# Redesigning an antibody Fv against an MbtH domain protein

The starting design is an antibody Fv whose heavy chain (HC) and light chain (LC) sit against the strands and adjoining loops of an MbtH domain protein from Xanthomonadales. All structures and binding effects here are computational predictions, with no experimental measurements behind them.

Target: MVDVVEFLSSGDHPVELSRYASAGELQSRIERGYVLVKFTDTRGGTELGVRLDKSRCAIDGADFDKAAGRVRLLGTLTLDFVDVECEVDIDVASLAGQGRIRVLDAAAATHH

Starting Fv: VH: DVQLQESGPSLVKPSQTLSLTCSVTGDPFMINALSWIRKFPGNRLEYMGYVYNGGSEGYNPSLKSRISITRDTSKNQYYLDLNSVTTEDTATYYCANNDGDYWGQGTLVTVSA VL: DIVLTQSPATLSVTPGNSVSLSCRASQSISSRLHWYQQKSHESPRLLIKYASTLESGIPSRFSGSGSGTDFTLSINSVETEDFGMYFCQQSSSSLYTFGGGTKLEIK

Predicted starting complex, target first:
């Protein structure tokens, strides 16, 4: 079995925001401070609930009314005991992009 | 916050299938993966398996031929099915977040003729 | 499977004294070792994750140490509410395993 935290913390991975039907719905979820992000290159996909840090998100490059531009979203979650940061760069028209996680506790990140 | 609760029969006969439900209330997005754990008489804990929200699952090899863990995201429910039970399957069954931070109350299931 | 061996099986202590509980893994699990408390008629409660990180809301008299194969849970100045079962659990593989437990009881 592959360690999901180790896999997703190594480089960039394709992501989709598959729970949202529109850019408007995405905008509403960003405003509420939570987004669901699906990493699509694990078996069956891995969908993660990310608690956004709004001060570290960049949404100025998006027009949610026209479904255009890009957003960069950053937040945190716990995955299989590991506290992680999740960062995604999303094309607003397709609701897809690239993402990665980073382990927040250096002791928890030790893998030998 | 999130709360988990197990439900199902407390008595099952040998050779039958044990079926349990874990209901999630509160903020279901706090659960990325749900696991089932059982505690035998004598305080031994056994991790039975898990299912991720994407549907990826894994099972304890000792149970692999008899166990199924599934989910219904529209109902925020997770299910345990354990086939062909014997008296050795008598235990308290728990559902838990796979991060170990949220557990159901547990439900005692007795397997007896 | 990764086997976790807890010792002692039972530990009798007078409230106010300090104790240490041992968990030994059959192979290196780095720091991927977690500690739970389970009191009578309750569900397990996560105390410590990653060998030494105290969970929110857990009293500071609990602490953990170790890495690799040998791990210790310490309780400084045991209180009456601390009596019960203590389990270690590893997450080094997706098949989690638990130790056999240590019962902490009043002397």
């Amino acid at each position: 079995m592959v360690d999901v935290v180790e896999f997703l913390s190594s480089g960039d991975h394709p992501v989709e925001l598959s729970r949202y039907a529109s850019a408007g719905e995405l905008q509403s979820r960003i405003e509420r401070g939570y987004v669901l992000v699906k990493f699509t290159d694990t078996r069956g996909g891995t969908e993660l609930g990310v608690r956004l840090d709004k001060s570290r998100c960049a949404i100025d490059g998006a027009d949610f009314d026209k479904a255009a531009g890009r957003v960069r979203l950053l937040g945190t979650l716990t995955l299989d005991f590991v506290d992680v940061e999740c960062e995604v760069d999303i094309d607003v028209a397709s609701l897809a992009g690239q993402g990665r996680i980073r382990v927040l506790d250096a002791a928890a990140a030790t893998h030998h | 916050d999130v709360q988990l609760q197990e439900s199902g029969p407390s008595l099952v006969k040998p050779s039958q299938t044990l079926s349990l439900t874990c209901s999630v209330t509160g903020d279901p997005f706090m659960i990325n993966a749900l696991s089932w754990i059982r505690k035998f008489p004598g305080n031994r804990l056994e991790y039975m398996g898990y299912v991720y929200n994407g549907g990826s699952e894994g099972y304890n090899p000792s149970l692999k031929s008899r166990i199924s863990i599934t989910r219904d995201t529209s109902k925020n429910q997770y299910y345990l099915d354990l086939n062909s039970v014997t008296t050795e399957d008598t235990a308290t069954y728990y559902c838990a977040n796979n991060d170990g931070d949220y557990w159901g109350q547990g439900t005692l299931v007795t397997v007896s003729a | 499977d990764i086997v976790l061996t807890q010792s002692p099986a039972t530990l009798s202590v007078t409230p106010g004294n300090s104790v240490s509980l041992s968990c030994r893994a059959s192979q290196s699990i780095s720091s991927r070792l977690h500690w739970y408390q389970q009191k009578s008629h309750e569900s397990p409660r996560l105390l410590i994750k990653y060998a030494s990180t105290l969970e929110s809301g857990i009293p500071s008299r609990f602490s953990g140490s170790g890495s690799g194969t040998d791990f210790t849970l310490s309780i400084n100045s045991v209180e009456t509410e601390d009596f019960g079962m203590y389990f270690c659990q590893q997450s080094s593989s997706s098949l989690y395993t638990f130790g056999g437990g240590t019962k902490l009881e009043i002397k």

Numbering is sequential along each chain. HC F29, N32, Y52 and D99 meet the target around L36, T46 to G49, and T78 to F81. Several LC side chains surround target F81, while LC R32 and K49 form salt bridges with target D3 and D83. Each candidate is built on and compared with the baseline, the best design so far.

## Around the target's D80 and F81 loop

The first candidate combines HC P28->S and HC D99->Q. P28 has no steady target contact. D99, in CDR-H3, rests on target T78 and hydrogen-bonds to the backbone of D80 and F81, close to D80's negative charge.

The pair comes out ahead in the prediction and becomes the baseline. S28 makes no steady contact either, while Q99 bonds to the backbone of target T78 and D80 and packs against both and F81. Charge relief is a tempting explanation, but this comparison cannot separate the two changes.

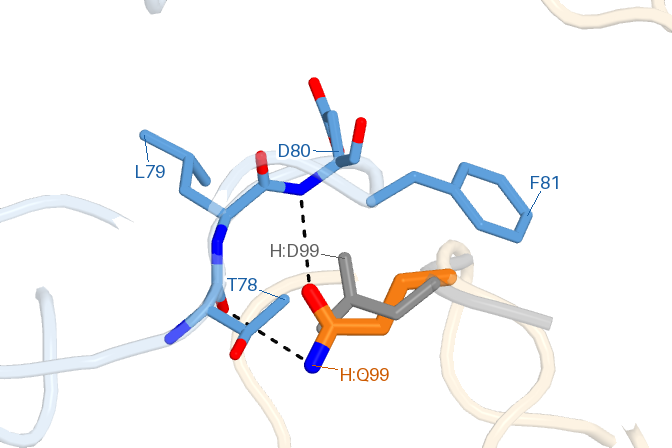
HC D99->Q beside target T78 to F81, with the old side chain gray, the new one orange and target residues blue. Dashes in these pictures mark polar contacts in a single prediction; the text follows the consensus of the predictions, so the two can differ.

LC Y50->N replaces a CDR-L2 tyrosine lying against target F81, V82 and A108. Computed binding goes up, and the change is kept. N50 trades that packing for a hydrogen bond to the F81 backbone, suggesting that a small polar group suits this spot better than a ring.

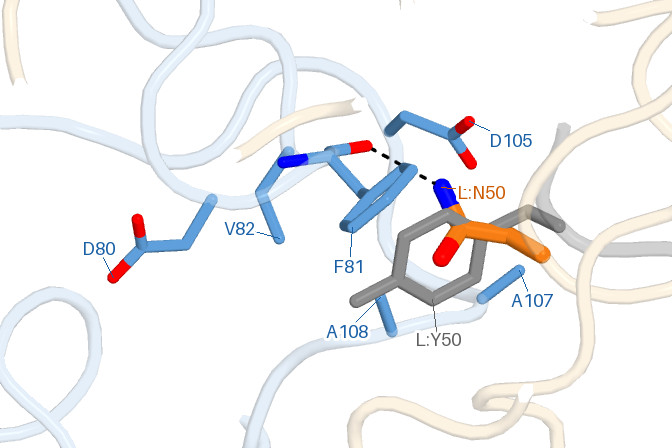
LC Y50->N near target F81, V82 and A108.

## The target's strands and nearby loops

HC F29->A comes with HC Q99->D. In the baseline, F29 covers target Y34, G49 and R51, and Q99 bonds to the backbone from T78 to D80.

Together they are predicted to be harmful. A29 reaches only Y34, D99 resumes its original contacts, and HC N32 loses its bond to target T78. The smaller footprint at 29 may matter, though either change could be responsible on this evidence.

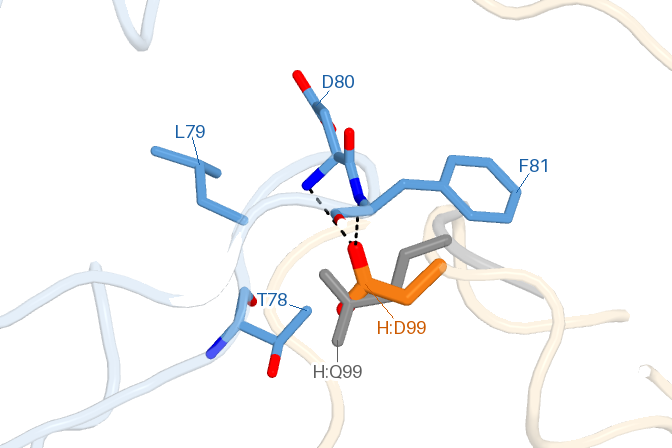
HC Q99->D alongside target T78 to F81.

Next are HC N32->T and HC Y50->F. N32 packs against target L48 and bonds to the backbone of G49 and T78, while Y50 touches target M1.

This candidate falls behind in the prediction. F50 still touches M1, but T32 only grazes L48 and makes neither bond. Threonine probably cannot span the strands as asparagine's amide does, although the lost tyrosine hydroxyl may contribute.

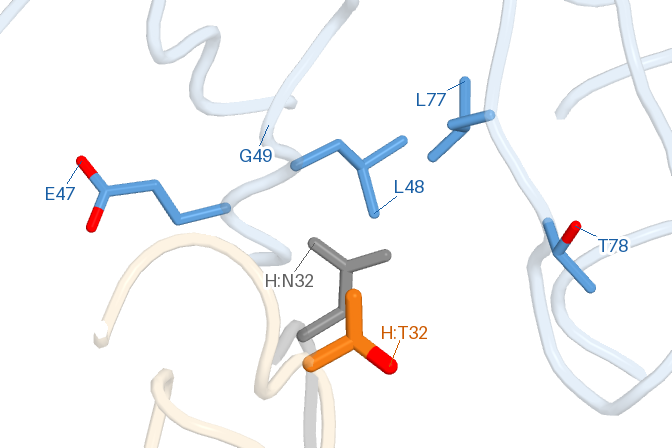
HC N32->T facing target L48, G49 and T78.

HC G54->E alters a glycine that brushes target G44, G45 and E47, and the accompanying LC R32->K alters the partner of target D3.

Computed binding goes down. K32 keeps the salt bridge and E54 gains little contact, but the pose shifts and HC N32 loses its backbone bonds. A larger, acidic residue may fit poorly near target E47, though its effect is not isolated.

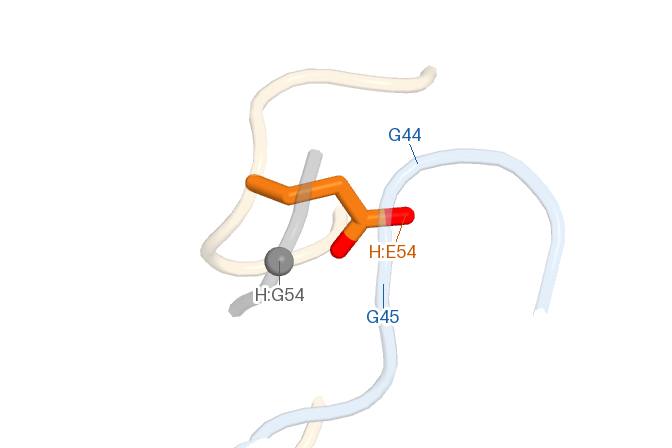
HC G54->E next to target G44 and G45.

## Between the target's N-terminus and D83

HC Y52->M is paired with HC G100->L. Y52 lies against target M1, T46 and L79 and hydrogen-bonds to D80, whereas G100 scarcely touches target F81.

The pair is predicted to be very harmful. No reliable pose emerges, so there are no new contacts to interpret. Losing the tyrosine and crowding the glycine site are both plausible causes.

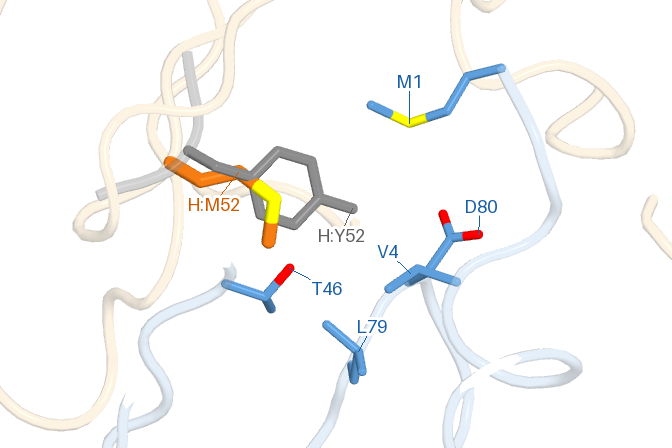
HC Y52->M with target M1, V4, T46, L79 and D80.

LC R32->A removes the side chain that pairs with target D3. The change is predicted to be harmless, with no clear gain, so the baseline keeps arginine. A32 has no steady target contact. The salt bridge apparently adds little, as is common when water competes for the charges.

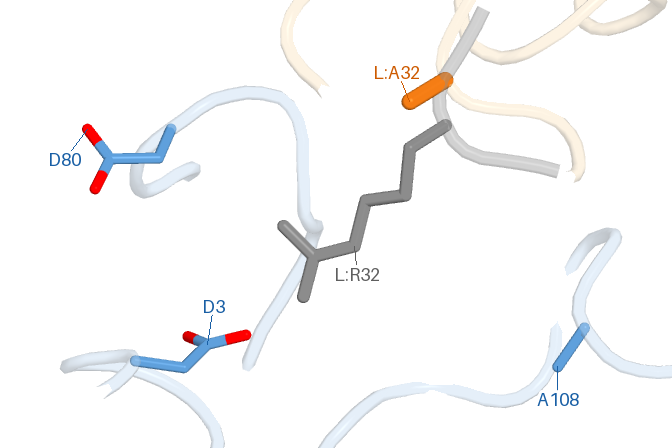
LC R32->A near target D3, D80 and A108.

LC R32->I and LC K49->P replace the salt-bridge partners of target D3 and D83, respectively. Here computed binding drops sharply.

Both bridges disappear, P49 only skims target F81, and LC Y96 loses its contact with that ring. Since alanine is tolerated at 32, suspicion falls on proline, which removes a charge and may distort the framework. Isoleucine is not tested alone, however.

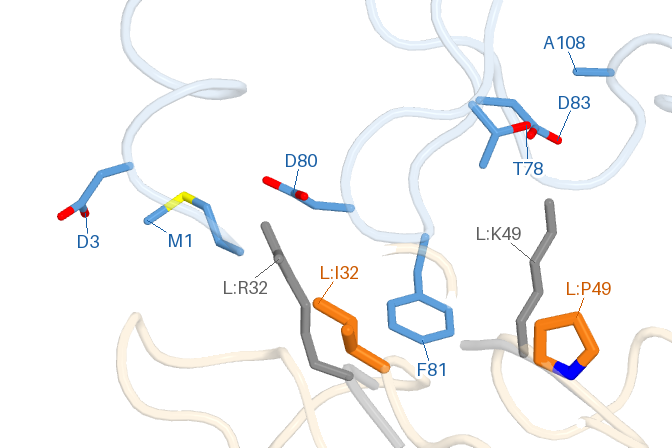
LC R32->I and K49->P with target D3, F81 and D83.

HC Y52->N is combined with HC N98->V. Y52 bonds to target D80 amid M1, T46 and L79, while N98 lightly touches target D80 and F81.

The candidate comes out far behind in the prediction and has no dependable pose. Asparagine lacks tyrosine's reach and surface, but valine could also disturb CDR-H3.

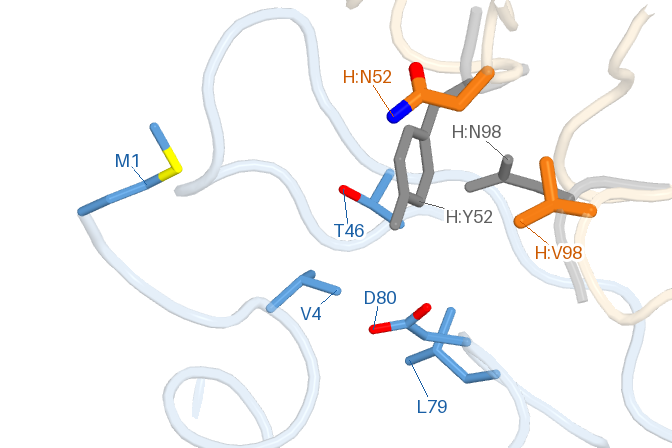
HC Y52->N and N98->V with target M1, T46, L79 and D80.

HC Y52->G, on its own, strips away that same ring and its bond to target D80. Computed binding falls steeply.

G52 makes no steady contact, and HC N32 loses its bond to target G49. LC R32 picks up a salt bridge to D80, evidently without compensating. Together with the other replacements at 52, this suggests that tyrosine's combination of packing and hydrogen bonding anchors the interface.

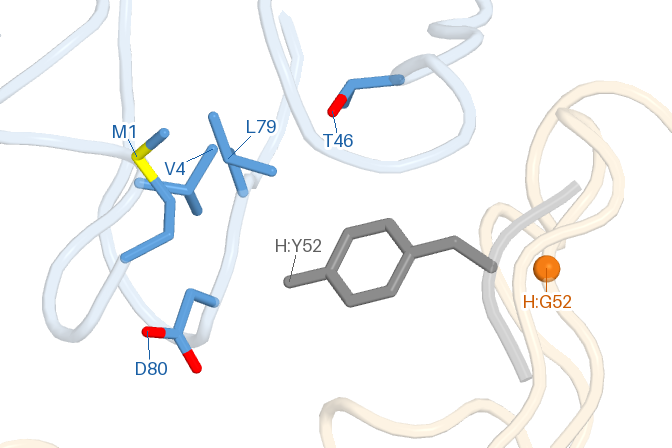
HC Y52->G with target M1, V4, T46, L79 and D80.

## Where the heavy-chain loops meet the target

HC Q99->M replaces the amide that bonds to the backbone of target T78, L79 and D80. It is predicted to be strongly harmful.

M99 packs against T78 and F81 but makes none of those bonds, and HC N32 loses its bond to T78. The site seems to need a polar partner for the target backbone, which both glutamine and aspartate supply.

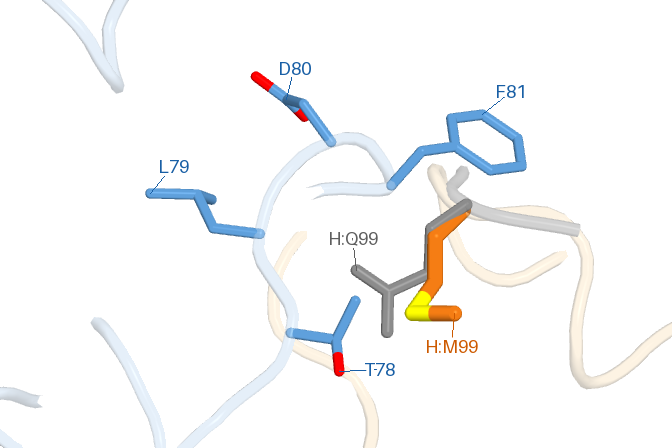
HC Q99->M beside target T78 to F81.

HC N53->D and HC S56->T alter light contacts, N53's with target R19 and E47 and S56's with target R43. The prediction puts this pair well behind.

T56 gains backbone bonds to target R43 and G45, but HC N32 loses its T78 bond and HC Q99 its packing on F81. D53 only brushes E47. Repulsion between those acids is possible, though neither change can be blamed individually.

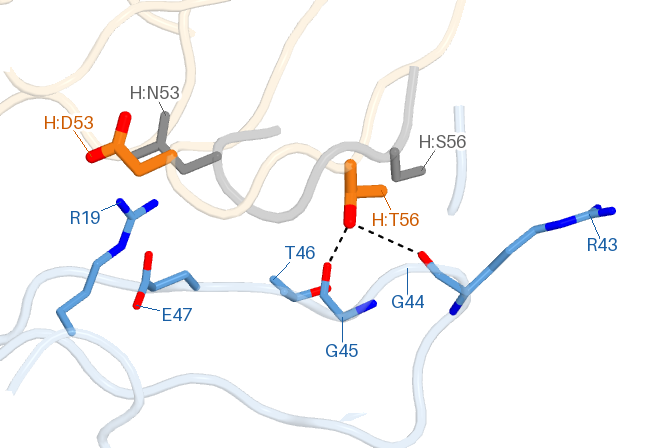
HC S56->T and N53->D near target R19 and R43 to E47.

HC F29->M swaps the ring covering target Y34, G49 and R51 for a flexible chain. Computed binding goes down. Like alanine, methionine retains only Y34, so a broad, flat side chain appears to fit these strands better.

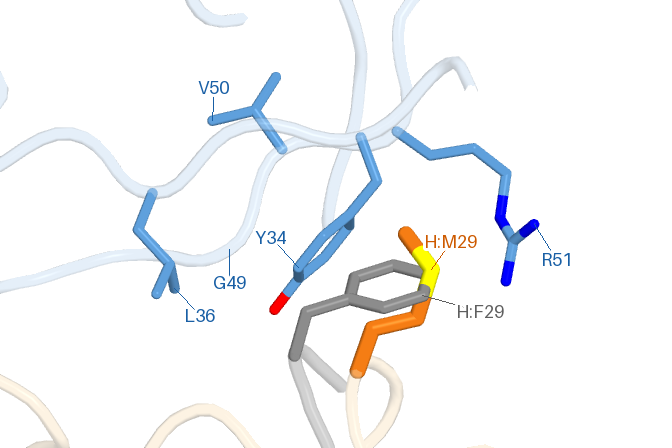
HC F29->M over target Y34, G49 and R51.

HC Q99->D is now made alone, replacing glutamine's backbone bonds to target T78 through D80. It is predicted to be helpful and joins the baseline.

D99 packs on T78 and bonds to the backbone of D80 and F81. Its carboxylate may suit those backbone NH groups well enough to offset the nearby negative charge, though the contacts alone do not explain the gain. This points to HC F29->A as the liability in the earlier pairing. It also suggests that the first candidate's gain came from HC P28->S, unless LC Y50->N has altered the preference at 99.

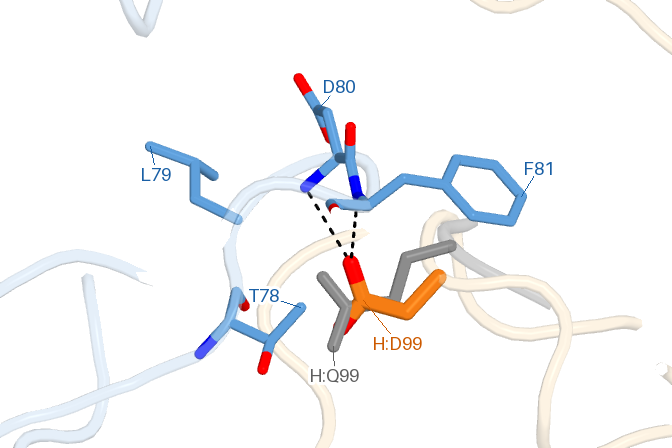
HC Q99->D against target T78 to F81.

HC G100->F puts a ring where glycine barely reaches target F81. The change is predicted to be very harmful.

F100 does pack against F81, but LC L46 loses its own contact there, and HC F29 and N32 lose theirs with target R51 and T78. The added bulk probably crowds an already filled pocket.

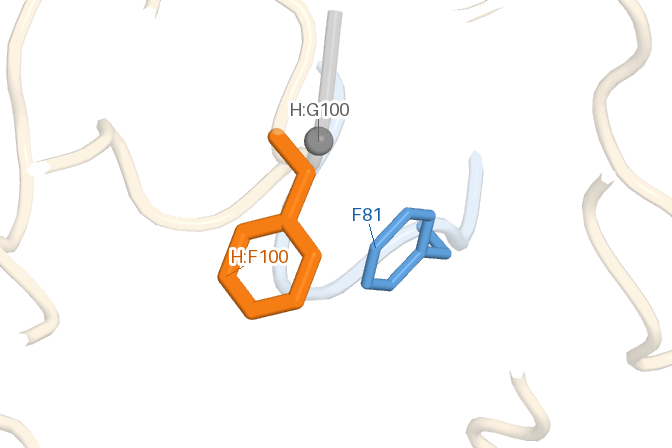
HC G100->F next to target F81.

## What this target wants from a binder

The best design carries HC P28->S and LC Y50->N, with HC 99 back at aspartate. It comes out far ahead of the start in the prediction, with moderate confidence in the modelled interface.

Final Fv: VH: DVQLQESGPSLVKPSQTLSLTCSVTGDSFMINALSWIRKFPGNRLEYMGYVYNGGSEGYNPSLKSRISITRDTSKNQYYLDLNSVTTEDTATYYCANNDGDYWGQGTLVTVSA VL: DIVLTQSPATLSVTPGNSVSLSCRASQSISSRLHWYQQKSHESPRLLIKNASTLESGIPSRFSGSGSGTDFTLSINSVETEDFGMYFCQQSSSSLYTFGGGTKLEIK

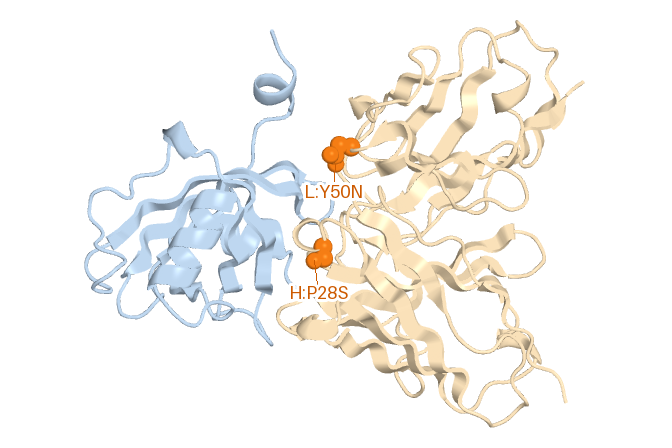
The final complex, with the target pale blue, the binder pale orange and side chains that differ from the start as orange spheres.

The predictions favor polar partners for the target's backbone: aspartate at HC 99 for D80 and F81, asparagine at LC 50 for F81, and probably asparagine at HC 32 for G49 and T78. They also favor phenylalanine at HC 29 over target Y34 and R51, and tyrosine at HC 52 against target D80. Serine at HC 28 may help indirectly, perhaps through loop shape.

Target F81 sits among LC H34, L46, Q89, S91 and Y96, with glycine at HC 100 apparently leaving it room. LC K49's bridge to target D83 seems worth keeping, whereas LC R32's bridge to D3 looks dispensable. The predictions argue against bulk at HC 100, a hydrophobic replacement at HC 99 and loss of either aromatic anchor. More tentatively, they disfavor proline at LC 49 and new acids near target E47.